The binder covers a surface formed by strands and the neighbouring helices and loops of uroporphyrinogen-III synthase from an unclassified Thioalkalivibrio, possibly a single domain of the enzyme. The binder is a nanobody, with three variable loops called CDR1, CDR2 and CDR3. Every structure and binding change described here is a computational prediction, not an experimental observation.

Target sequence: ADAAETGRVTGLIEALIAGEVDAIAFTSQAQVRRLLAVARAGDRHDMLGVALERTVVAAIGPVVAEELRAHGISPAVVPEGRYFMKPLVSALTRHLRGTA

Starting nanobody: QVQLQESGGGSVQAGGSLTLSCAASGYSSTILMTGWFRQAPGKENEGVAAINIQLGSTTYADSVKGRFTISRDNAKDTVYLRMNSLKPEDTAIYYCASLRYNRETKKVDYYWGQGTQVTVSS

In silico complex, binder last:
Amino acid sequence: ADAAETGRVTGLIEALIAGEVDAIAFTSQAQVRRLLAVARAGDRHDMLGVALERTVVAAIGPVVAEELRAHGISPAVVPEGRYFMKPLVSALTRHLRGTA
Amino acid sequence: QVQLQESGGGSVQAGGSLTLSCAASGYSSTILMTGWFRQAPGKENEGVAAINIQLGSTTYADSVKGRFTISRDNAKDTVYLRMNSLKPEDTAIYYCASLRYNRETKKVDYYWGQGTQVTVSS
Repeated sequence: ADAAETGRVTGLIEALIAGEVDAIAFTSQAQVRRLLAVARAGDRHDMLGVALERTVVAAIGPVVAEELRAHGISPAVVPEGRYFMKPLVSALTRHLRGTA
Repeated sequence: QVQLQESGGGSVQAGGSLTLSCAASGYSSTILMTGWFRQAPGKENEGVAAINIQLGSTTYADSVKGRFTISRDNAKDTVYLRMNSLKPEDTAIYYCASLRYNRETKKVDYYWGQGTQVTVSS
């Protein structure tokens, strides 16, 4: 599990550096910290930083956005109140009415 | 226009299993996250499970933890919800939603399915 997860994250970092990733989303501080920790362990921290400047970085919520900014990463904020939580219930209801 | 299509719903006895699928129609785009939501009669919509496609991390509601598994088919743009040990209280309309990056519009936005009914009888 840990080895397979580390391999997946390492592969993602290499894809980001190679310019193969258009956009990436983060939903927790732990995800941000994990990505950066793996990059540091592999001597990829500076290269990843440059790659993220040219990648669309979506932060799901203000806590994650602040974590990214604390590490010098400027996220494109995902629409306010439009992620998987309670506001999505309202949007779903409106959508279903529009299709009827 | 991107549309999500749920499938795999139906009726099953308590203790049974079902697997739901969420597939996108149209064209390939960058999937960032997919989640499953459900609405039971007279109840608010609740999140069931979600997967961060690129990072691989998963999240589950406490009520389904250990019984439901969210996964992705790497060869297809399809996300699955395997539901084991089903209970009558799992009866609901299940919806998928996906956060995607659209290269044409240069926007990250949500896409929703139409829902699929799951009925669990005792």

Both chains are numbered sequentially, without an antibody numbering scheme. Each trial mutates the incumbent, the best nanobody so far, and is compared with it. Mutations carry forward only when the variant becomes the new incumbent.

Trial 1. What does A97P/Y101T, in CDR3, do to the starting design?

Prediction: Computed binding goes down sharply. Binder Y101 lies against target D22, A23 and V56, whereas the smaller threonine reaches only A23. P97 gains contact with target L88, but binder L99 loses target I60. Removing the ring plausibly leaves a gap, though proline's backbone constraint could also contribute.

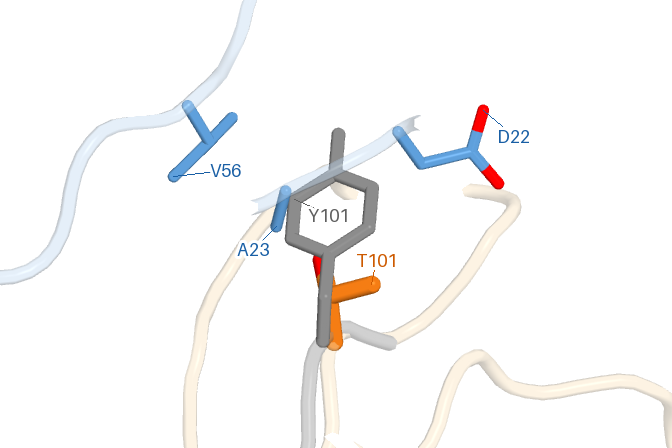
Y101T beside target D22, A23 and V56, with the old side chain gray, the new one orange and target residues blue, as in all close-ups. Dashes in these pictures mark polar contacts in a single prediction; the discussion ignores those that don't recur across predictions.

Trial 2. How does N52D/Y101L, spanning CDR2 and CDR3, fare?

Prediction: The predicted effect is strongly negative. L101 keeps the tyrosine's partners, but D52 loses the hydrogen bond that N52 makes to the backbone of target A25 and only grazes target Q31. Aspartate lacks asparagine's hydrogen-bond donor and is costly to bury, so it is a reasonable suspect, although the mutations are not tested separately.

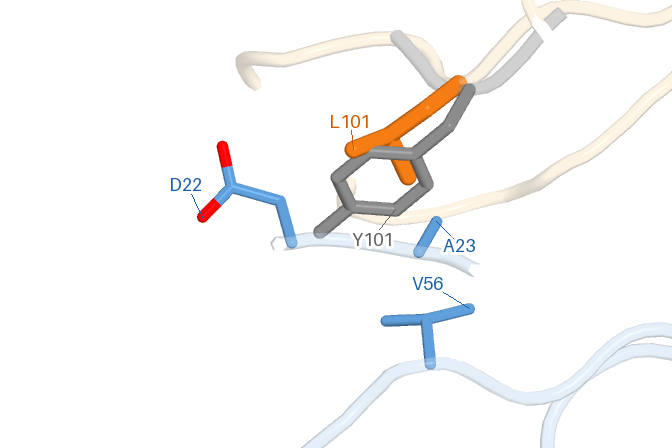
Y101L with target D22, A23 and V56.

Trial 3. What follows from Q54N/Y101F?

Prediction: Computed binding goes down. In CDR2, the shorter N54 keeps the hydrogen bond to the backbone of target A23 but no longer reaches target L12. F101 leaves target D22 and A23 to sit against V56 and A76, and the salt bridge from binder R103 to D22 disappears. These losses may outweigh new contacts elsewhere, including a hydrogen bond from binder S29 to D22.

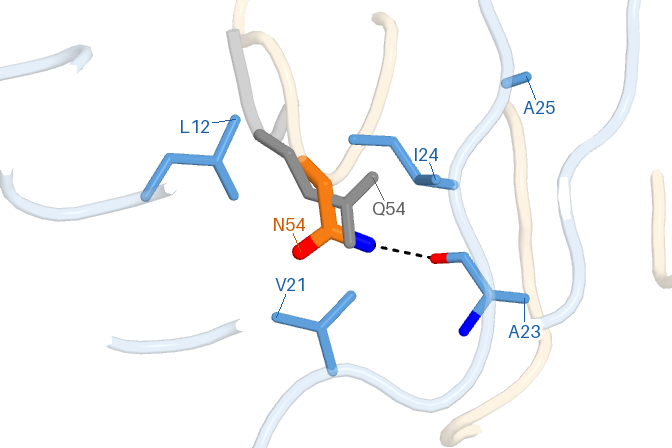
Q54N among target L12, V21, A23, I24 and A25.

Trial 4. What happens with the adjacent CDR2 mutations L55R/G56T?

Prediction: The predicted effect is large and negative, and the variant cannot be placed reliably on the target. Binder L55 normally nestles against target L12, F26 and Q31, while G56 just brushes target R8. A charged arginine probably suits this largely hydrophobic patch poorly, and replacing glycine may also strain the loop.

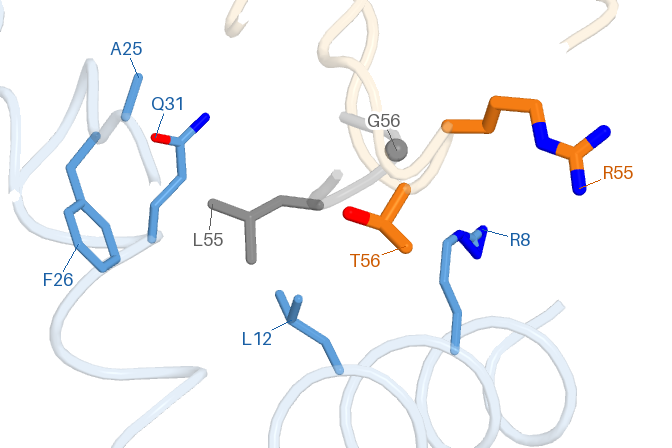
L55R/G56T laid onto the earlier design's pose, near target R8, L12, A25, F26 and Q31.

Trial 5. How does M33I/L55D, in CDR1 and CDR2, compare?

Prediction: Computed binding goes down steeply. I33 stays against target A25 and T27, exchanging F84 for I60. D55 gives up leucine's contacts with target L12, F26 and Q31, leaving a backbone hydrogen bond to target R8. Together with trial 4, this suggests that the patch disfavors either charge.

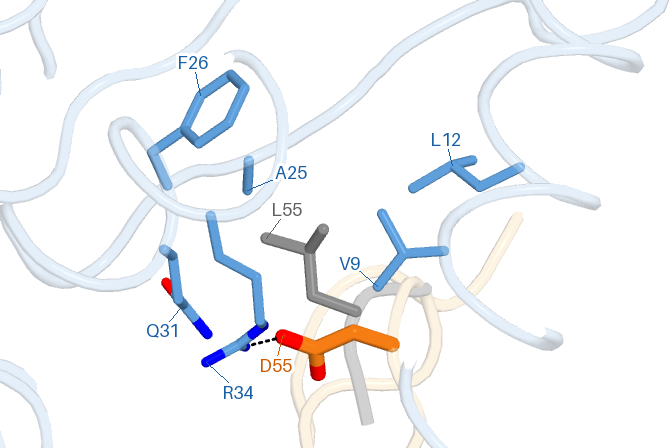
L55D with target V9, L12, A25, F26, Q31 and R34.

Trial 6. What is the effect of G35Y/L55F?

Prediction: The predicted effect is positive, and this variant becomes the incumbent. F55 keeps leucine's partners and adds target I24, as a larger hydrophobic group might. In CDR1, G35 hardly meets target F84, whereas Y35 reaches target G81 and M85. Binder M33 loses F84 and binder L99 loses target I60. Either new ring, or both, could account for the gain.

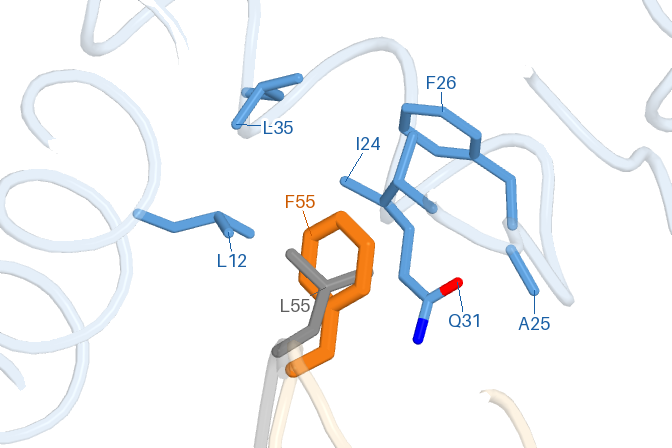
L55F among target L12, I24, A25, F26, Q31 and L35.

Trial 7. What does Q54N/K106R do to this incumbent?

Prediction: Computed binding is essentially unchanged, so the incumbent stays. N54 remains against target L12 and I24 but loses the hydrogen bond to the A23 backbone. Binder position 106, in CDR3, has no lasting target contact with either side chain. That hydrogen bond therefore appears dispensable in this background.

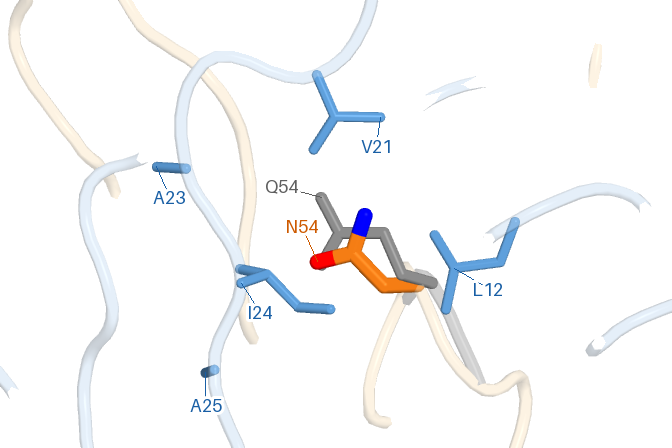
Q54N with target L12, V21, A23, I24 and A25.

Trial 8. How does Y35F/Y101G turn out?

Prediction: Computed binding goes down. F35 lacks only tyrosine's hydroxyl, yet it loses target G81 and M85. G101 has no side chain to cover target D22 and V56 and merely skims A23. Both sites lose packing, which new contacts such as binder M33 with target I60 apparently cannot replace.

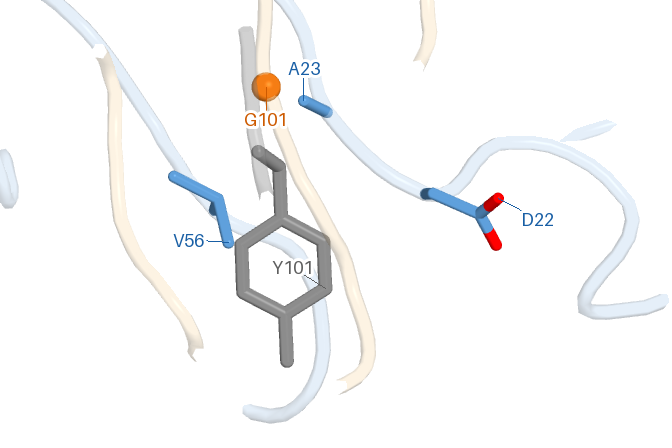
Y101G beside target D22, A23 and V56.

Trial 9. What comes of Y101R/V108T, both in CDR3?

Prediction: The predicted effect is negative. R101 touches target A23 and V56 but forms no salt bridge with D22, despite their opposite charges. T108 trades valine's contacts with target A58 and V78 for V77, and binder Q54 loses its hydrogen bond to the A23 backbone. Both mutations add polarity against nonpolar target residues, a possible source of the loss.

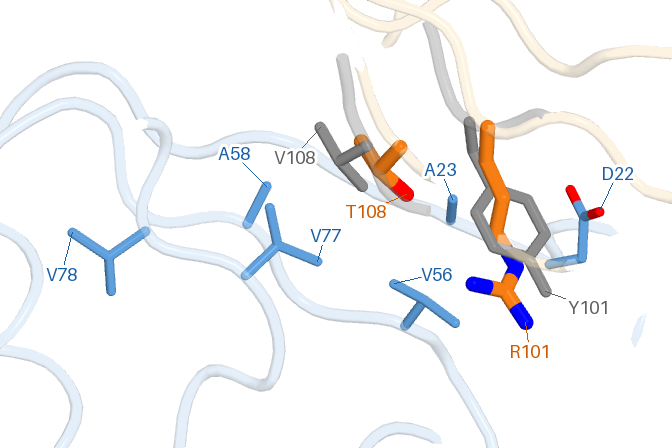
Y101R/V108T with target D22, A23, V56, A58, V77 and V78.

Trial 10. What is expected of T30K/F55N?

Prediction: Computed binding goes down by a wide margin, with no dependable pose. The mutations remove a CDR1 threonine that hydrogen-bonds to target D22 and the ring that covers target L12, I24, F26 and Q31. A small polar asparagine is probably a poor substitute for that ring, though K30 may share the blame.

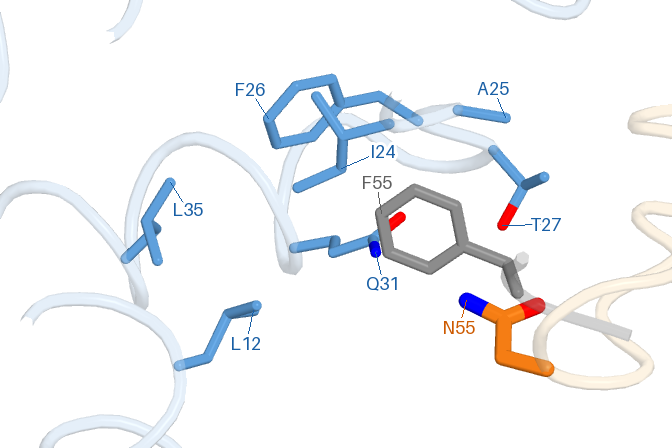
F55N with target L12, I24, A25, F26, T27, Q31 and L35.

Trial 11. Where does Y35T/F55V leave the design?

Prediction: The predicted effect is about neutral, and the incumbent is retained. V55 keeps target I24, F26 and Q31 but not L12, while T35 loses target G81 and M85 and only grazes Y83. The pose shifts, and binder M33 gains target A25, I60 and Y83, perhaps compensating. A small side chain can apparently serve at 55 if it is hydrophobic.

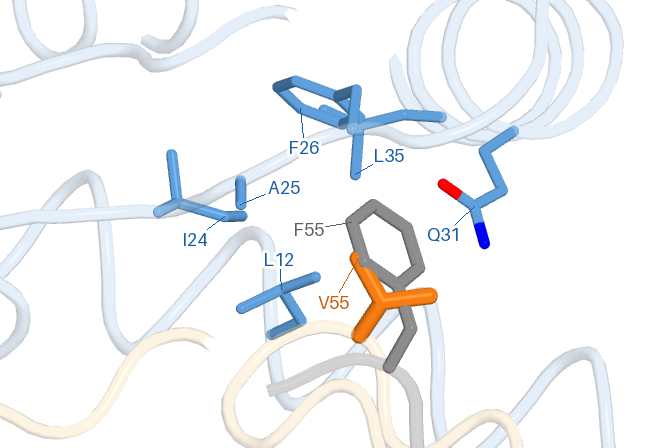
F55V among target L12, I24, A25, F26, Q31 and L35.

Trial 12. How does the CDR1 pair L32W/Y35L perform?

Prediction: The predicted effect is strongly negative. W32 keeps target A23 and A25 but exchanges I24 for A58, and L35 contacts target L88 and L92 instead of G81 and M85. The binder repositions, losing the hydrogen bond from its T30 to target D22. Tryptophan may be too bulky against this strand, but with other contacts gained, the size of the drop is not readily explained.

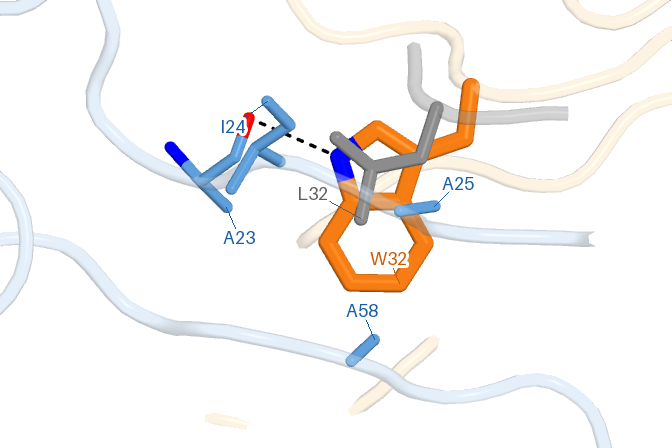
L32W with target A23, I24, A25 and A58.

Trial 13. What does F55N/S57Y, within CDR2, bring?

Prediction: Computed binding goes down sharply, and the binder's placement is uncertain. Besides removing the ring at 55, the variant replaces the serine that hydrogen-bonds to target Q31 with a much larger residue. F55N now accompanies a large loss with different partner mutations, strengthening the inference that this position needs a hydrophobic side chain.

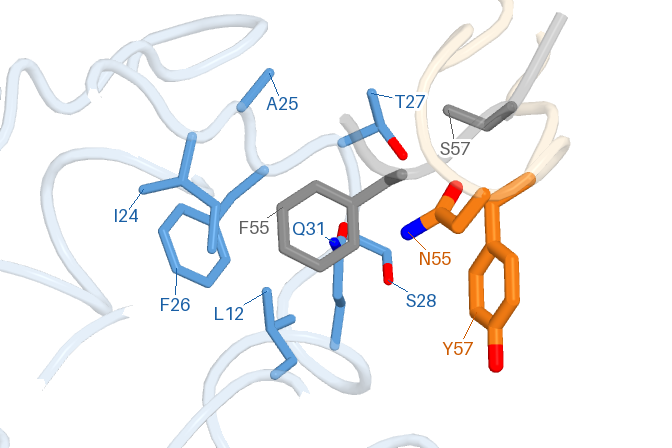
F55N/S57Y with target L12, I24, A25, F26, T27, S28 and Q31.

Trial 14. How does Y35H/Y101Q compare with the incumbent?

Prediction: The predicted effect is negative. H35 makes no persistent target contact, and Q101 keeps target D22 and A23 but loses V56. As the pose shifts, binder Q54 gains a hydrogen bond to the target A25 backbone, while binder T30 and R103 both lose their links to D22. Reduced packing and weaker anchoring at D22 could each contribute.

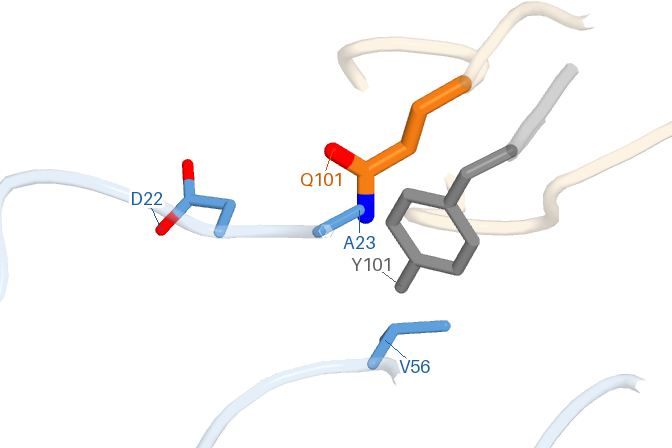
Y101Q beside target D22, A23 and V56.

Trial 15. What results from M33V/Y101F?

Prediction: Computed binding goes up, making this variant the incumbent. V33 keeps methionine's contact with target T27, and F101 keeps target D22, A23 and V56. The pose shifts so that binder N52 hydrogen-bonds to target T27 and Q31, and binder Q54 to the A25 backbone, while binder T30 loses D22 and binder L32 loses target I24. The new bonds may explain the gain. Y101F also appears in the weaker variant of trial 3, so its value may depend on context.

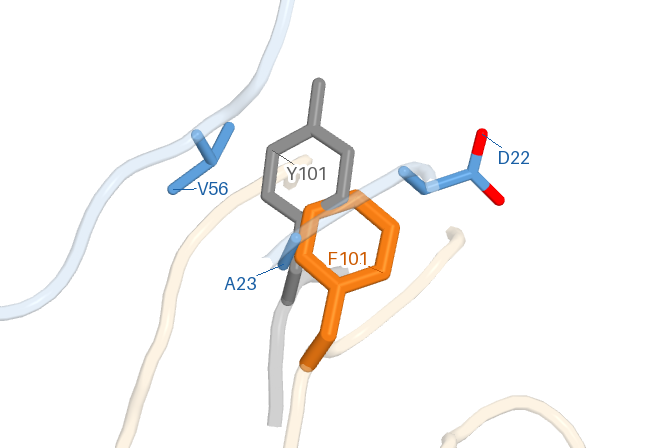
Y101F with target D22, A23 and V56.

Trial 16. What does T58E/E104V, in CDR2 and CDR3, change?

Prediction: Computed binding stays about level, and neither mutation is kept. Neither binder position contacts the target consistently before or after, which probably explains why adding a charge at one and removing it at the other matters so little.

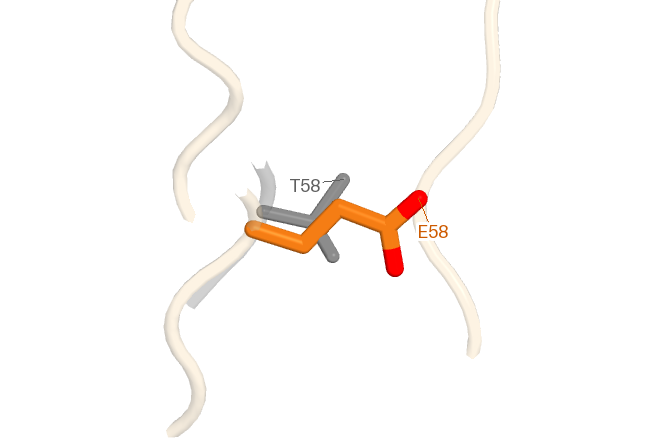
T58E, with no target residue close enough to be drawn.

The best design overall comes from trial 15 and carries M33V/G35Y/L55F/Y101F. Its predicted binding is far better than that of the starting nanobody, and its interface is modelled with confidence.

Final nanobody: QVQLQESGGGSVQAGGSLTLSCAASGYSSTILVTYWFRQAPGKENEGVAAINIQFGSTTYADSVKGRFTISRDNAKDTVYLRMNSLKPEDTAIYYCASLRFNRETKKVDYYWGQGTQVTVSS

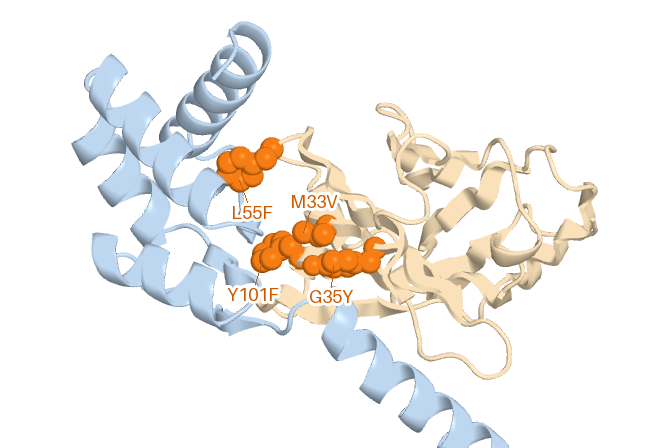
The whole final complex, with the target pale blue, the binder pale orange and side chains that differ from the start shown as orange spheres.

On this target, the predictions most clearly favor a hydrophobic side chain at binder position 55, against target L12, I24, F26 and Q31. Phenylalanine features in the best design, leucine and valine are workable, and every variant with arginine, aspartate or asparagine there fares far worse. They also favor an aromatic ring at binder 101, over target D22, A23 and V56, with binder R103 forming a salt bridge to D22. Every nonaromatic replacement at 101 accompanies a loss, though always alongside another mutation.

Around the target's A23 to T27 stretch and nearby Q31, the favored arrangement combines neutral hydrogen-bonding residues (binder N52, Q54 and S57) with moderately sized hydrophobic ones (binder L32 and V33). Binder Y35 against target G81 and binder V108 against target A58 extend the packing, although tyrosine at 35 does not appear essential. Binder positions 58, 104 and 106 seem tolerant. The predictions argue against polarity or charge at 55 and losing the ring at 101, and more tentatively against aspartate at 52 and tryptophan at 32.